Designing a minibinder against a tyrosine recombinase domain

The surface covered by the binder is built from several helices and the loops beside them, and it mixes nonpolar side chains, charged groups and exposed backbone. It belongs to a Tyr recombinase domain-containing protein from Enterobacteriaceae. All structures here are computed, and every statement about binding is inferred from them without any measurement.

Target sequence: MPRYIQNTMLIALVTGQRPGDIARMKFSDIWDGYLHIEQSKTGTKLAIPLSLKCDAIDTTLEQVIVRCRDKILSPHIIHRHHTTSQAKRGGAVSEKTITSGFSNARDKSGLQWKNGTPPTFHEQRSLAERLYREQGINTQHLLGHKKQAQTDKYHDDRGKNWLVVAV

Starting binder, 80 residues: MKKKVKKEDKAELLKEIAEGAEDRYDQLLFFALAVLADNDDEDFQMILARKGVKYFGKIKGKKYKFKLKKDSKIYKELNQ

Predicted structure:
């Protein structure tokens, strides 16, 4: 159980994406050296290069994807490892499961949080933005803010246009 | 040869680093490293702890006081 929650934290930290979008990531969304994401909240279509690296943890998106590949056959990058009454092995993981799994791991850490309020999963996105800004990465593209520098797009074979995250 | 870092030592090391953090986002980073260190991959956990200390020293641009025990393997490697 902790493994696929660990993978959600790594993906959130490396990509800056929201838990709902992480829950929908599929291996078929990886092509042409990019992970392709259509953000549900904004409608923004992103292409995040697999070479994107979070220096703070010395980890690329590709390395996280490899970690997510296991002996369980699943279309979902984040998938269940065990069958329960509500979920099949290899099945999708809900946004709520991701956020509650993070909160459980946070509470088990025993860390005392400055300002008294323990962080939620969504604060991983703010951390990712901070880390990448300090690396010189354009975090506006990574977070899907369309108004910033919309010249870096490419067209796929299906007629969709993707905002390329510059590394 | 056995390179097993005791669970108590791993948690204490990451907690010492997190207690030296000056803001919430640095603490959240070390929370992520501490959670990843709980997976029993001793070499991976040591790499994450070492990277976390370098990250604080590199990114903050100020002297981050390490509260690692002076006899720890990580402390000696970082202060060579």
């Amino acid at each position: 159980m902790p493994r696929y929650i660990q993978n959600t934290m790594l993906i959130a930290l490396v990509t800056g994406q929201r838990p709902g979008d992480i829950a929908r990531m599929k291996f078929s969304d990886i092509w042409d050296g990019y992970l392709h994401i259509e953000q549900s909240k904004t409608g923004t279509k992103l292409a995040i290069p697999l070479s994107l690296k979070c220096d703070a943890i010395d980890t690329t998106l590709e390395q996280v994807i490899v970690r997510c590949r296991d002996k369980i056959l699943s279309p979902h990058i984040i998938h269940r490892h065990h069958t329960t009454s509500q979920a099949k092995r290899g099945g999708a993981v809900s946004e709520k499961t991701i956020t509650s799994g993070f909160s459980n791991a946070r509470d088990k850490s025993g860390l005392q949080w400055k300002n008294g309020t323990p962080p939620t999963f969504h604060e991983q996105r703010s951390l990712a933005e901070r880390l990448y800004r300090e690396q010189g990465i354009n975090t506006q593209h990574l977070l899907g803010h369309k108004k910033q520098a919309q010249t870096d797009k490419y067209h796929d074979d299906r007629g969709k246009n993707w905002l390329v995250v510059a590394v | 040869m056995k390179k097993k870092v005791k669970k108590e030592d791993k948690a204490e090391l990451l907690k010492e680093i997190a207690e030296g953090a000056e803001d919430r986002y640095d603490q959240l980073l070390f929370f992520a490293l501490a959670v990843l260190a709980d997976n029993d991959d001793e070499d991976f956990q040591m790499i994450l702890a070492r990277k976390g200390v370098k990250y604080f020293g590199k990114i903050k641009g100020k002297k981050y006081k390490f509260k690692l025990k002076k006899d720890s393997k990580i402390y000696k490697e970082l202060n060579q």

Each candidate makes replacements in the baseline, the best binder so far, and is compared with it.

1. Problem: What follows from Gln27→Val, Leu28→Ile and Leu33→Ile in the binder's helix 2, with Lys51→Gln in helix 3? Solution: Predicted affinity is about the same, so the baseline stays. Val27 still touches target Trp113 but cannot make glutamine's hydrogen bonds to the backbone of target Gln112 and Lys114. Ile28 keeps target Trp113 and Pro119, trading Phe102 and Glu123 for Leu127. Ile33 stays against target Ile57, which Gln51 now also meets. Preserved nonpolar contact may offset the lost hydrogen bonds.

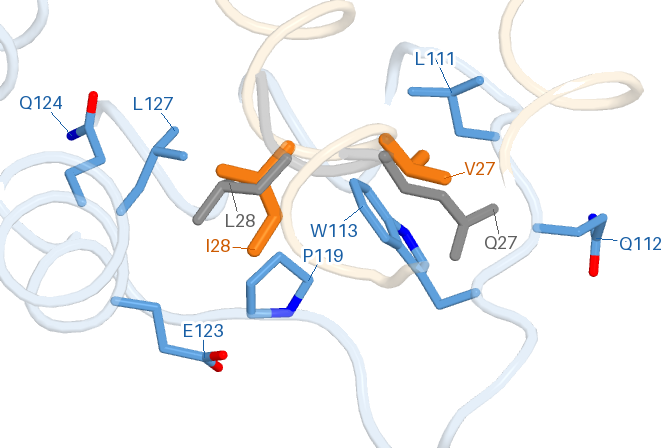
Leu28→Ile and Gln27→Val near target Trp113, Pro119 and Leu127, with old side chains gray, new ones orange and target residues blue. Each close-up shows one of several predicted models, with close polar atoms joined by dashes; some don't hold up in repeat predictions, and the text doesn't count them.

2. Problem: How does the binder fare with Asp23→Glu, Arg24→Met, Leu28→Phe and Phe31→Tyr? Solution: It is predicted to bind more weakly and is set aside. No reliable pose emerges, so only the old contacts offer clues. Leu28 nestles among target Phe102, Trp113 and Pro119, while Phe31 fills a largely nonpolar pocket lined by target Met9, Phe102, Ala105, Leu111 and Trp113. A bulkier ring at 28 or an added hydroxyl at 31 may fit poorly, though neither is tested alone.

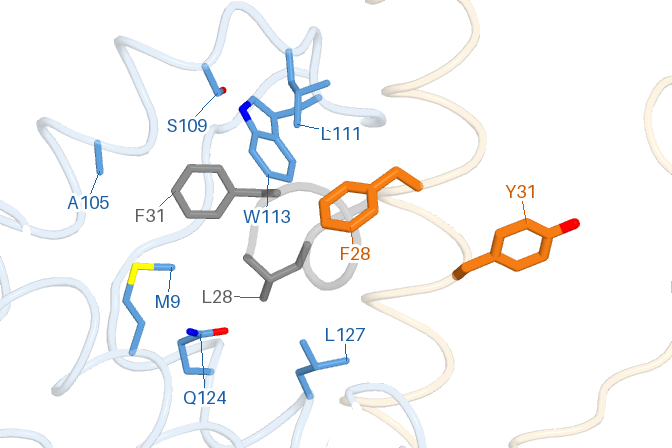
Leu28→Phe and Phe31→Tyr overlaid on the baseline's pose, near target Met9, Leu111 and Trp113.

3. Problem: What happens with Asp23→Gly, Leu33→Met, Val35→Tyr and Asn39→Arg? Solution: Predicted binding hardly changes, and the baseline is kept. Gly23 gives up a salt bridge to target Arg130, Met33 only grazes target Ile57, and Tyr35 exchanges target Met9 for Met1. Arg39 finds no lasting partner, but binder Asp38 gains salt bridges to target Arg3 and Arg67. Gains and losses may cancel.

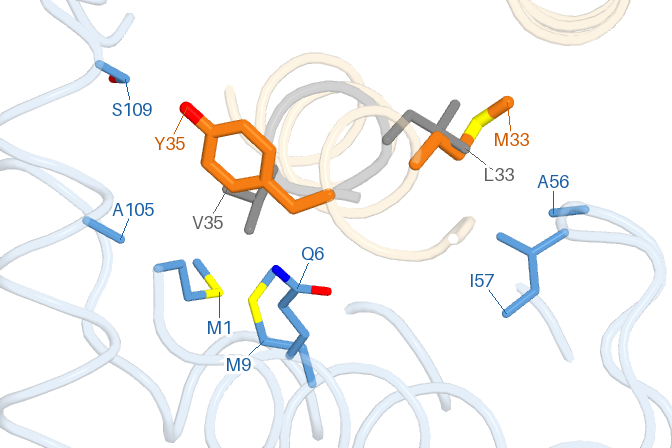
Val35→Tyr and Leu33→Met with target Met1, Gln6, Met9 and Ile57.

4. Problem: What does Leu29→Ala, in helix 2, do alone? Solution: It leaves predicted affinity roughly level and is not adopted. Leucine rests against target Ala56 and Leu131, whereas the short alanine just brushes target Ile57 and Leu127. A large side chain therefore seems unnecessary here.

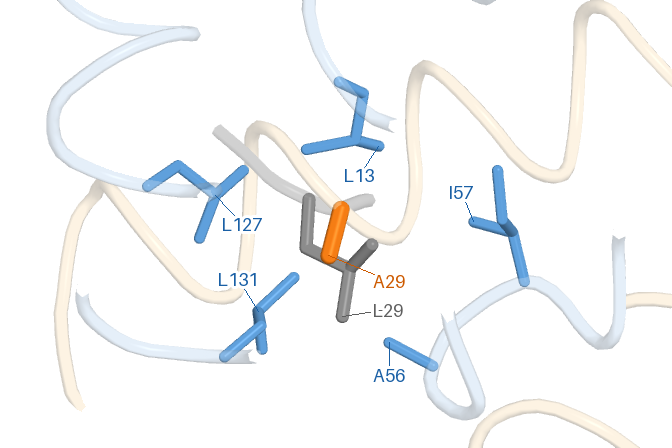
Leu29→Ala with target Ala56, Ile57, Leu127 and Leu131.

5. Problem: What is the effect of Asp23→Ala, Leu36→Glu, Phe44→Asp and Leu48→Lys? Solution: Predicted affinity decreases, and the baseline stands. The complex cannot be modelled with confidence. Leu36 lies against target Leu10, a poor neighbor for a carboxylate. Phe44 and Leu48, in helix 3, have no stable target contact in the baseline, so charging them may instead disturb the binder's own fold. The lost salt bridge from Asp23 is a less likely cause, since candidate 3 manages without it.

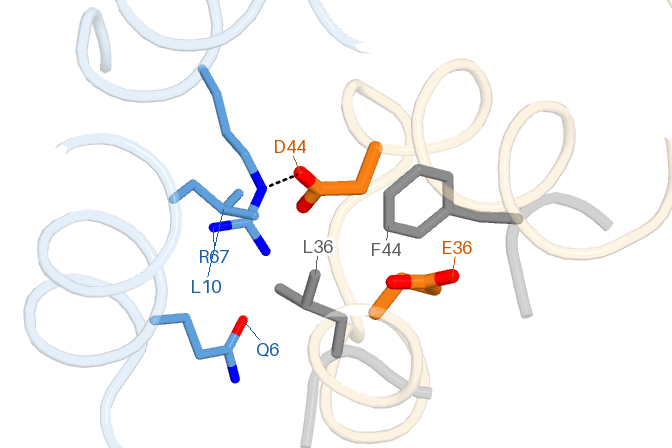
Leu36→Glu and Phe44→Asp with target Gln6, Leu10 and Arg67.

6. Problem: Where do Arg24→Asp, Gln27→Glu, Leu29→Arg and Lys60→Met lead? Solution: This candidate is predicted to bind more weakly and is dropped. Its pose is uncertain. Asp24 would put a negative charge where arginine pairs with target Glu123, and Glu27 lacks the amide that can donate hydrogen bonds to the target's backbone. Arg29 would bring charge toward target Ala56 and Leu131. Any of these could outweigh relieving the repulsion between binder Lys60 and target Arg130.

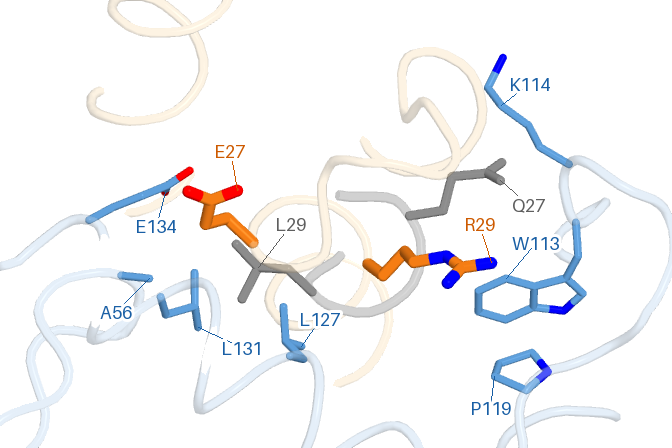
Leu29→Arg and Gln27→Glu superimposed on the baseline's pose, near target Ala56, Trp113, Lys114 and Leu131.

7. Problem: How does Arg24→Lys, in helix 2, compare with the baseline? Solution: The two are about equal in predicted affinity, so arginine stays. Lysine preserves the salt bridge to target Glu123 and the hydrogen bond to the backbone of target Thr117, while losing target Lys114 and Pro119. The additional contacts made by arginine apparently add little.

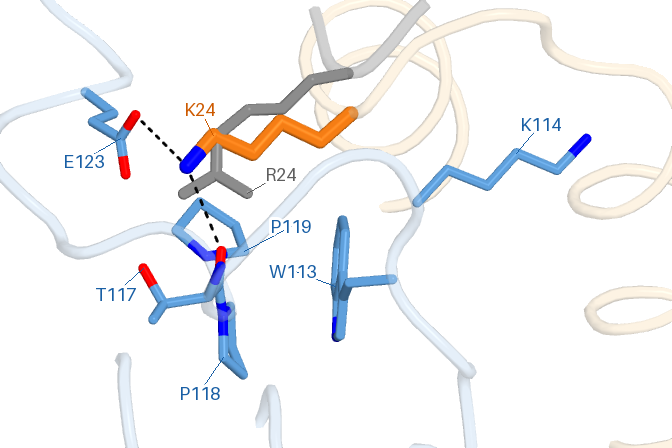
Arg24→Lys with target Lys114, Thr117, Pro119 and Glu123.

8. Problem: What comes of Ala21→Ser, Arg24→Gln, Asp26→Thr and Leu28→Gly? Solution: Weaker binding is predicted, and nothing is carried forward. No dependable pose is found. Gly28 is a plausible culprit, because it removes the side chain lodged among target Phe102, Trp113 and Pro119 and tends to destabilize a helix. Gln24 also forfeits the charge pairing with target Glu123, and these effects cannot be separated here.

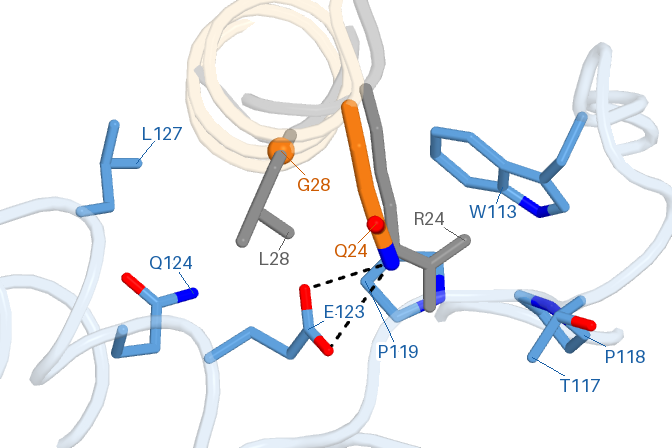
Arg24→Gln and Leu28→Gly with target Trp113, Pro119 and Glu123.

9. Problem: What results from Ala18→Met, Leu36→Val, Tyr55→Asn and Lys60→Leu? Solution: Predicted affinity holds about steady, and the baseline is unchanged. Met18, in helix 1, extends from target Leu111 to Trp113, while Val36 scarcely reaches target Leu10. In helix 3, Asn55 loses the tyrosine's contacts with target Ala56 and Leu131, and Leu60 removes a positive charge near target Arg130. These positions seem forgiving, although opposing effects could be hidden.

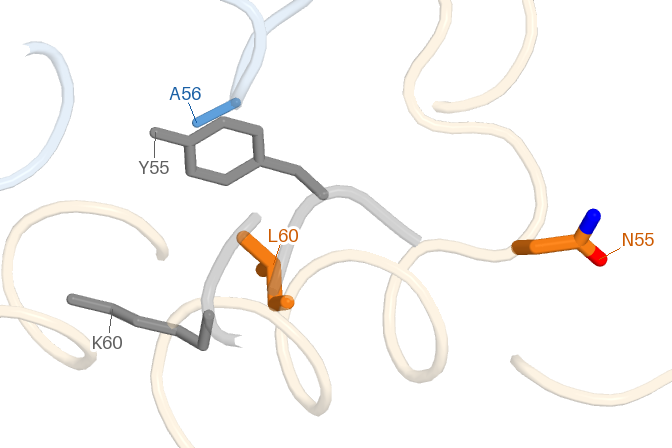
Tyr55→Asn and Lys60→Leu near target Ala56, with the old binder overlaid on the new pose.

10. Problem: What does Glu22→Leu, in the loop before helix 2, change? Solution: There is no real shift in predicted affinity, so it is not kept. Both side chains merely skim target Lys114, which suggests that the glutamate has little interaction to lose and the leucine little surface to bury.

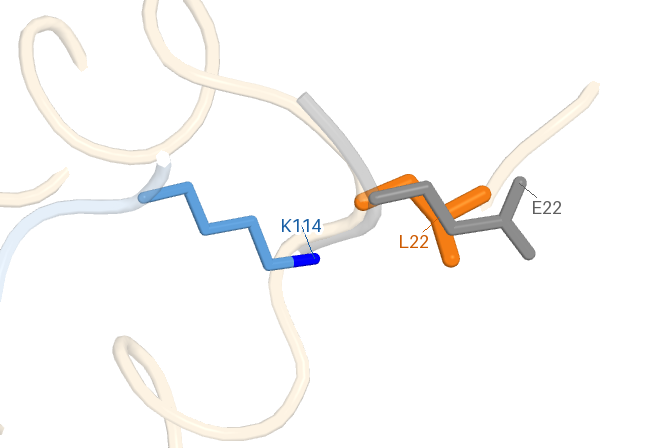
Glu22→Leu beside target Lys114.

11. Problem: How does Arg24→Ser fare alone? Solution: It is predicted to bind about as tightly as the baseline, which remains in place. Serine hydrogen-bonds to target Asn115 and gives up arginine's contacts, including the salt bridge to target Glu123. Positive charge at 24 thus appears optional, and losing it is unlikely by itself to explain candidates 2, 6 and 8.

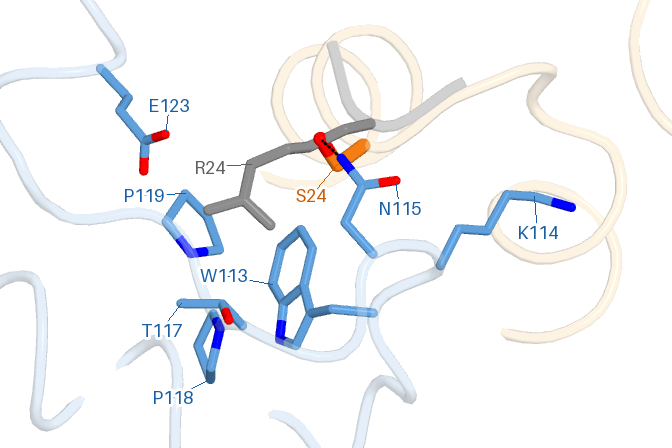
Arg24→Ser with target Asn115, Thr117 and Glu123.

12. Problem: What is the outcome of Ala21→Trp, Leu28→Glu, Asn39→Lys and Tyr55→Met? Solution: Predicted affinity decreases, and the candidate is discarded. The model settles on no trustworthy pose. Glu28 would bury a charge among target Phe102, Trp113 and Pro119, next to the like-charged Glu123. Trp21 might also crowd the loop where Ala21 makes a backbone hydrogen bond to target Lys114. Positions 39 and 55 are less suspect, having accepted other replacements.

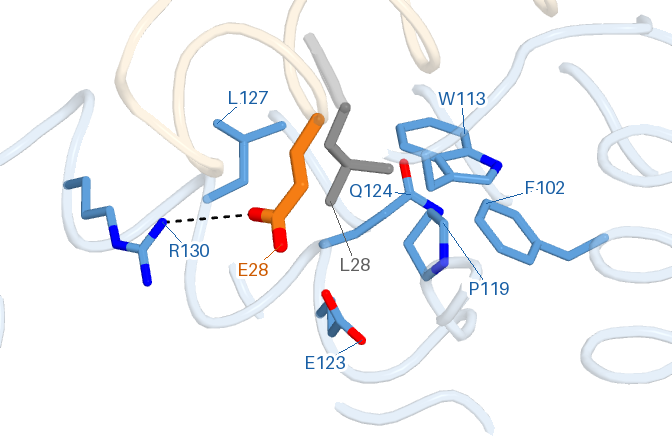
Leu28→Glu with target Phe102, Trp113, Pro119 and Glu123.

13. Problem: What does Glu77→Phe, in helix 4, do? Solution: The binder is predicted to bind far more tightly and becomes the new baseline. Neither side chain makes a lasting target contact, so direct contacts do not explain the gain. Elsewhere, binder Glu19 gains a hydrogen bond to the backbone of target Gln112, Ala32 meets target Met9, and Val35 meets target Met1, while Tyr55 leaves target Ala56 and Leu131. The phenylalanine may firm up the binder's fold and so adjust how its helices sit.

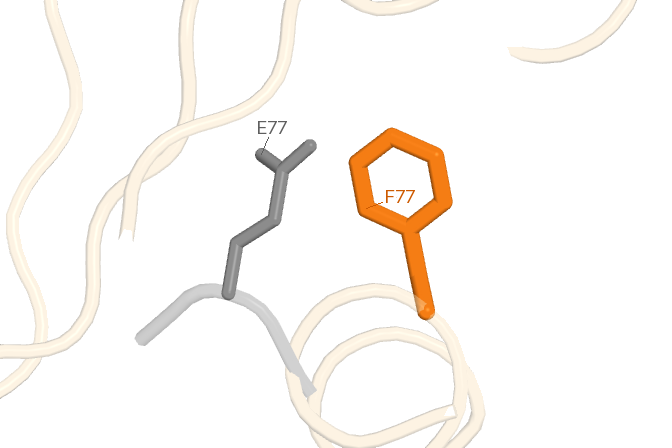
Glu77→Phe with the old binder overlaid on the new pose and no target residue close enough to draw.

14. Problem: With Phe77 in place, what follows from Ala11→Ile, Glu22→Asp, Asn39→Thr and Ile47→Gln? Solution: Predicted affinity increases, and all four replacements enter the baseline. Asp22 forms a salt bridge to target Lys114 and a backbone hydrogen bond to target Asn115. In helix 3, where Ile47 has no stable partner, Gln47 hydrogen-bonds to target Thr59 and the backbone of target Ile57 and Asp58. Thr39 loses hydrogen bonds to target Arg3 and Gln6, and Ile11 stays off the interface. The new polar contacts with the target's loops are a plausible source of the gain, but no replacement is isolated.

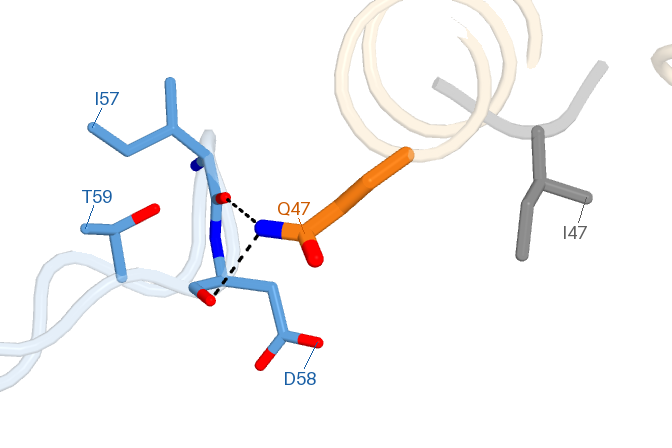
Ile47→Gln with target Ile57, Asp58 and Thr59, the old binder overlaid on the new pose.

15. Problem: What is the effect of Leu68→Ser, in a binder loop? Solution: Predicted binding is essentially unaltered, and the baseline keeps its leucine. Neither residue holds a contact with the target, consistent with a position that matters little to the interface.

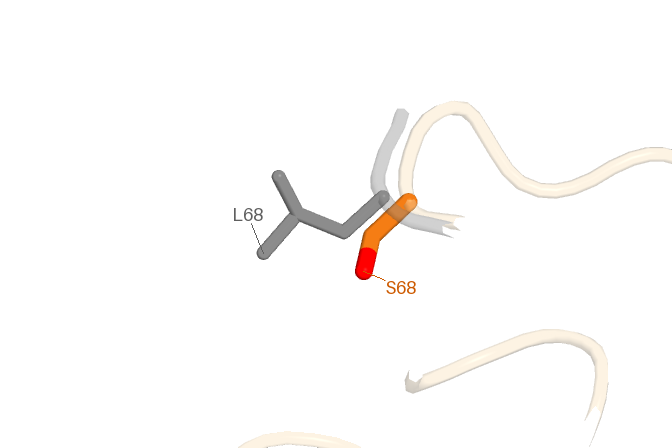
Leu68→Ser, with no target residue near enough to be shown.

The best design is candidate 14, which carries Ala11→Ile, Glu22→Asp, Asn39→Thr, Ile47→Gln and Glu77→Phe. It is predicted to bind far more tightly than the starting binder, and its interface is modelled with confidence.

Final binder sequence: MKKKVKKEDKIELLKEIAEGADDRYDQLLFFALAVLADTDDEDFQMQLARKGVKYFGKIKGKKYKFKLKKDSKIYKFLNQ

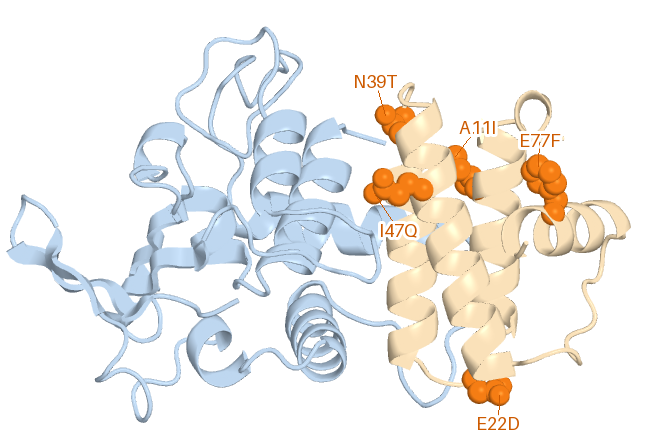
The whole final complex, with the target pale blue, the binder pale orange and side chains that differ from the start as orange spheres.

For this target, the predictions favor a nonpolar center on the binder's helix 2. Phe31 fills the pocket around target Met9, Phe102, Leu111 and Trp113, and position 28 suits leucine or isoleucine against target Trp113, Pro119 and Leu127. Tyr25, Leu29, Val35 and Leu36 extend this face, with smaller nonpolar residues tolerated at 29 and 36.

Around that center, the predictions favor polar partners for the target's loops: Asp22 for target Lys114 and Asn115, and Gln47 for target Ile57 through Thr59, although these two are only tested together. The salt bridges from binder positions 23 and 24 appear dispensable. Away from the interface, Phe77 brings the largest predicted gain, so the binder's own structure deserves attention too.

The predictions disfavor combinations that put glycine, glutamate or phenylalanine at 28 or tyrosine at 31, or that introduce charge at nonpolar positions 29, 36, 44 and 48. Each of these comes with other replacements, so they are risks to avoid, with no single one established as the cause.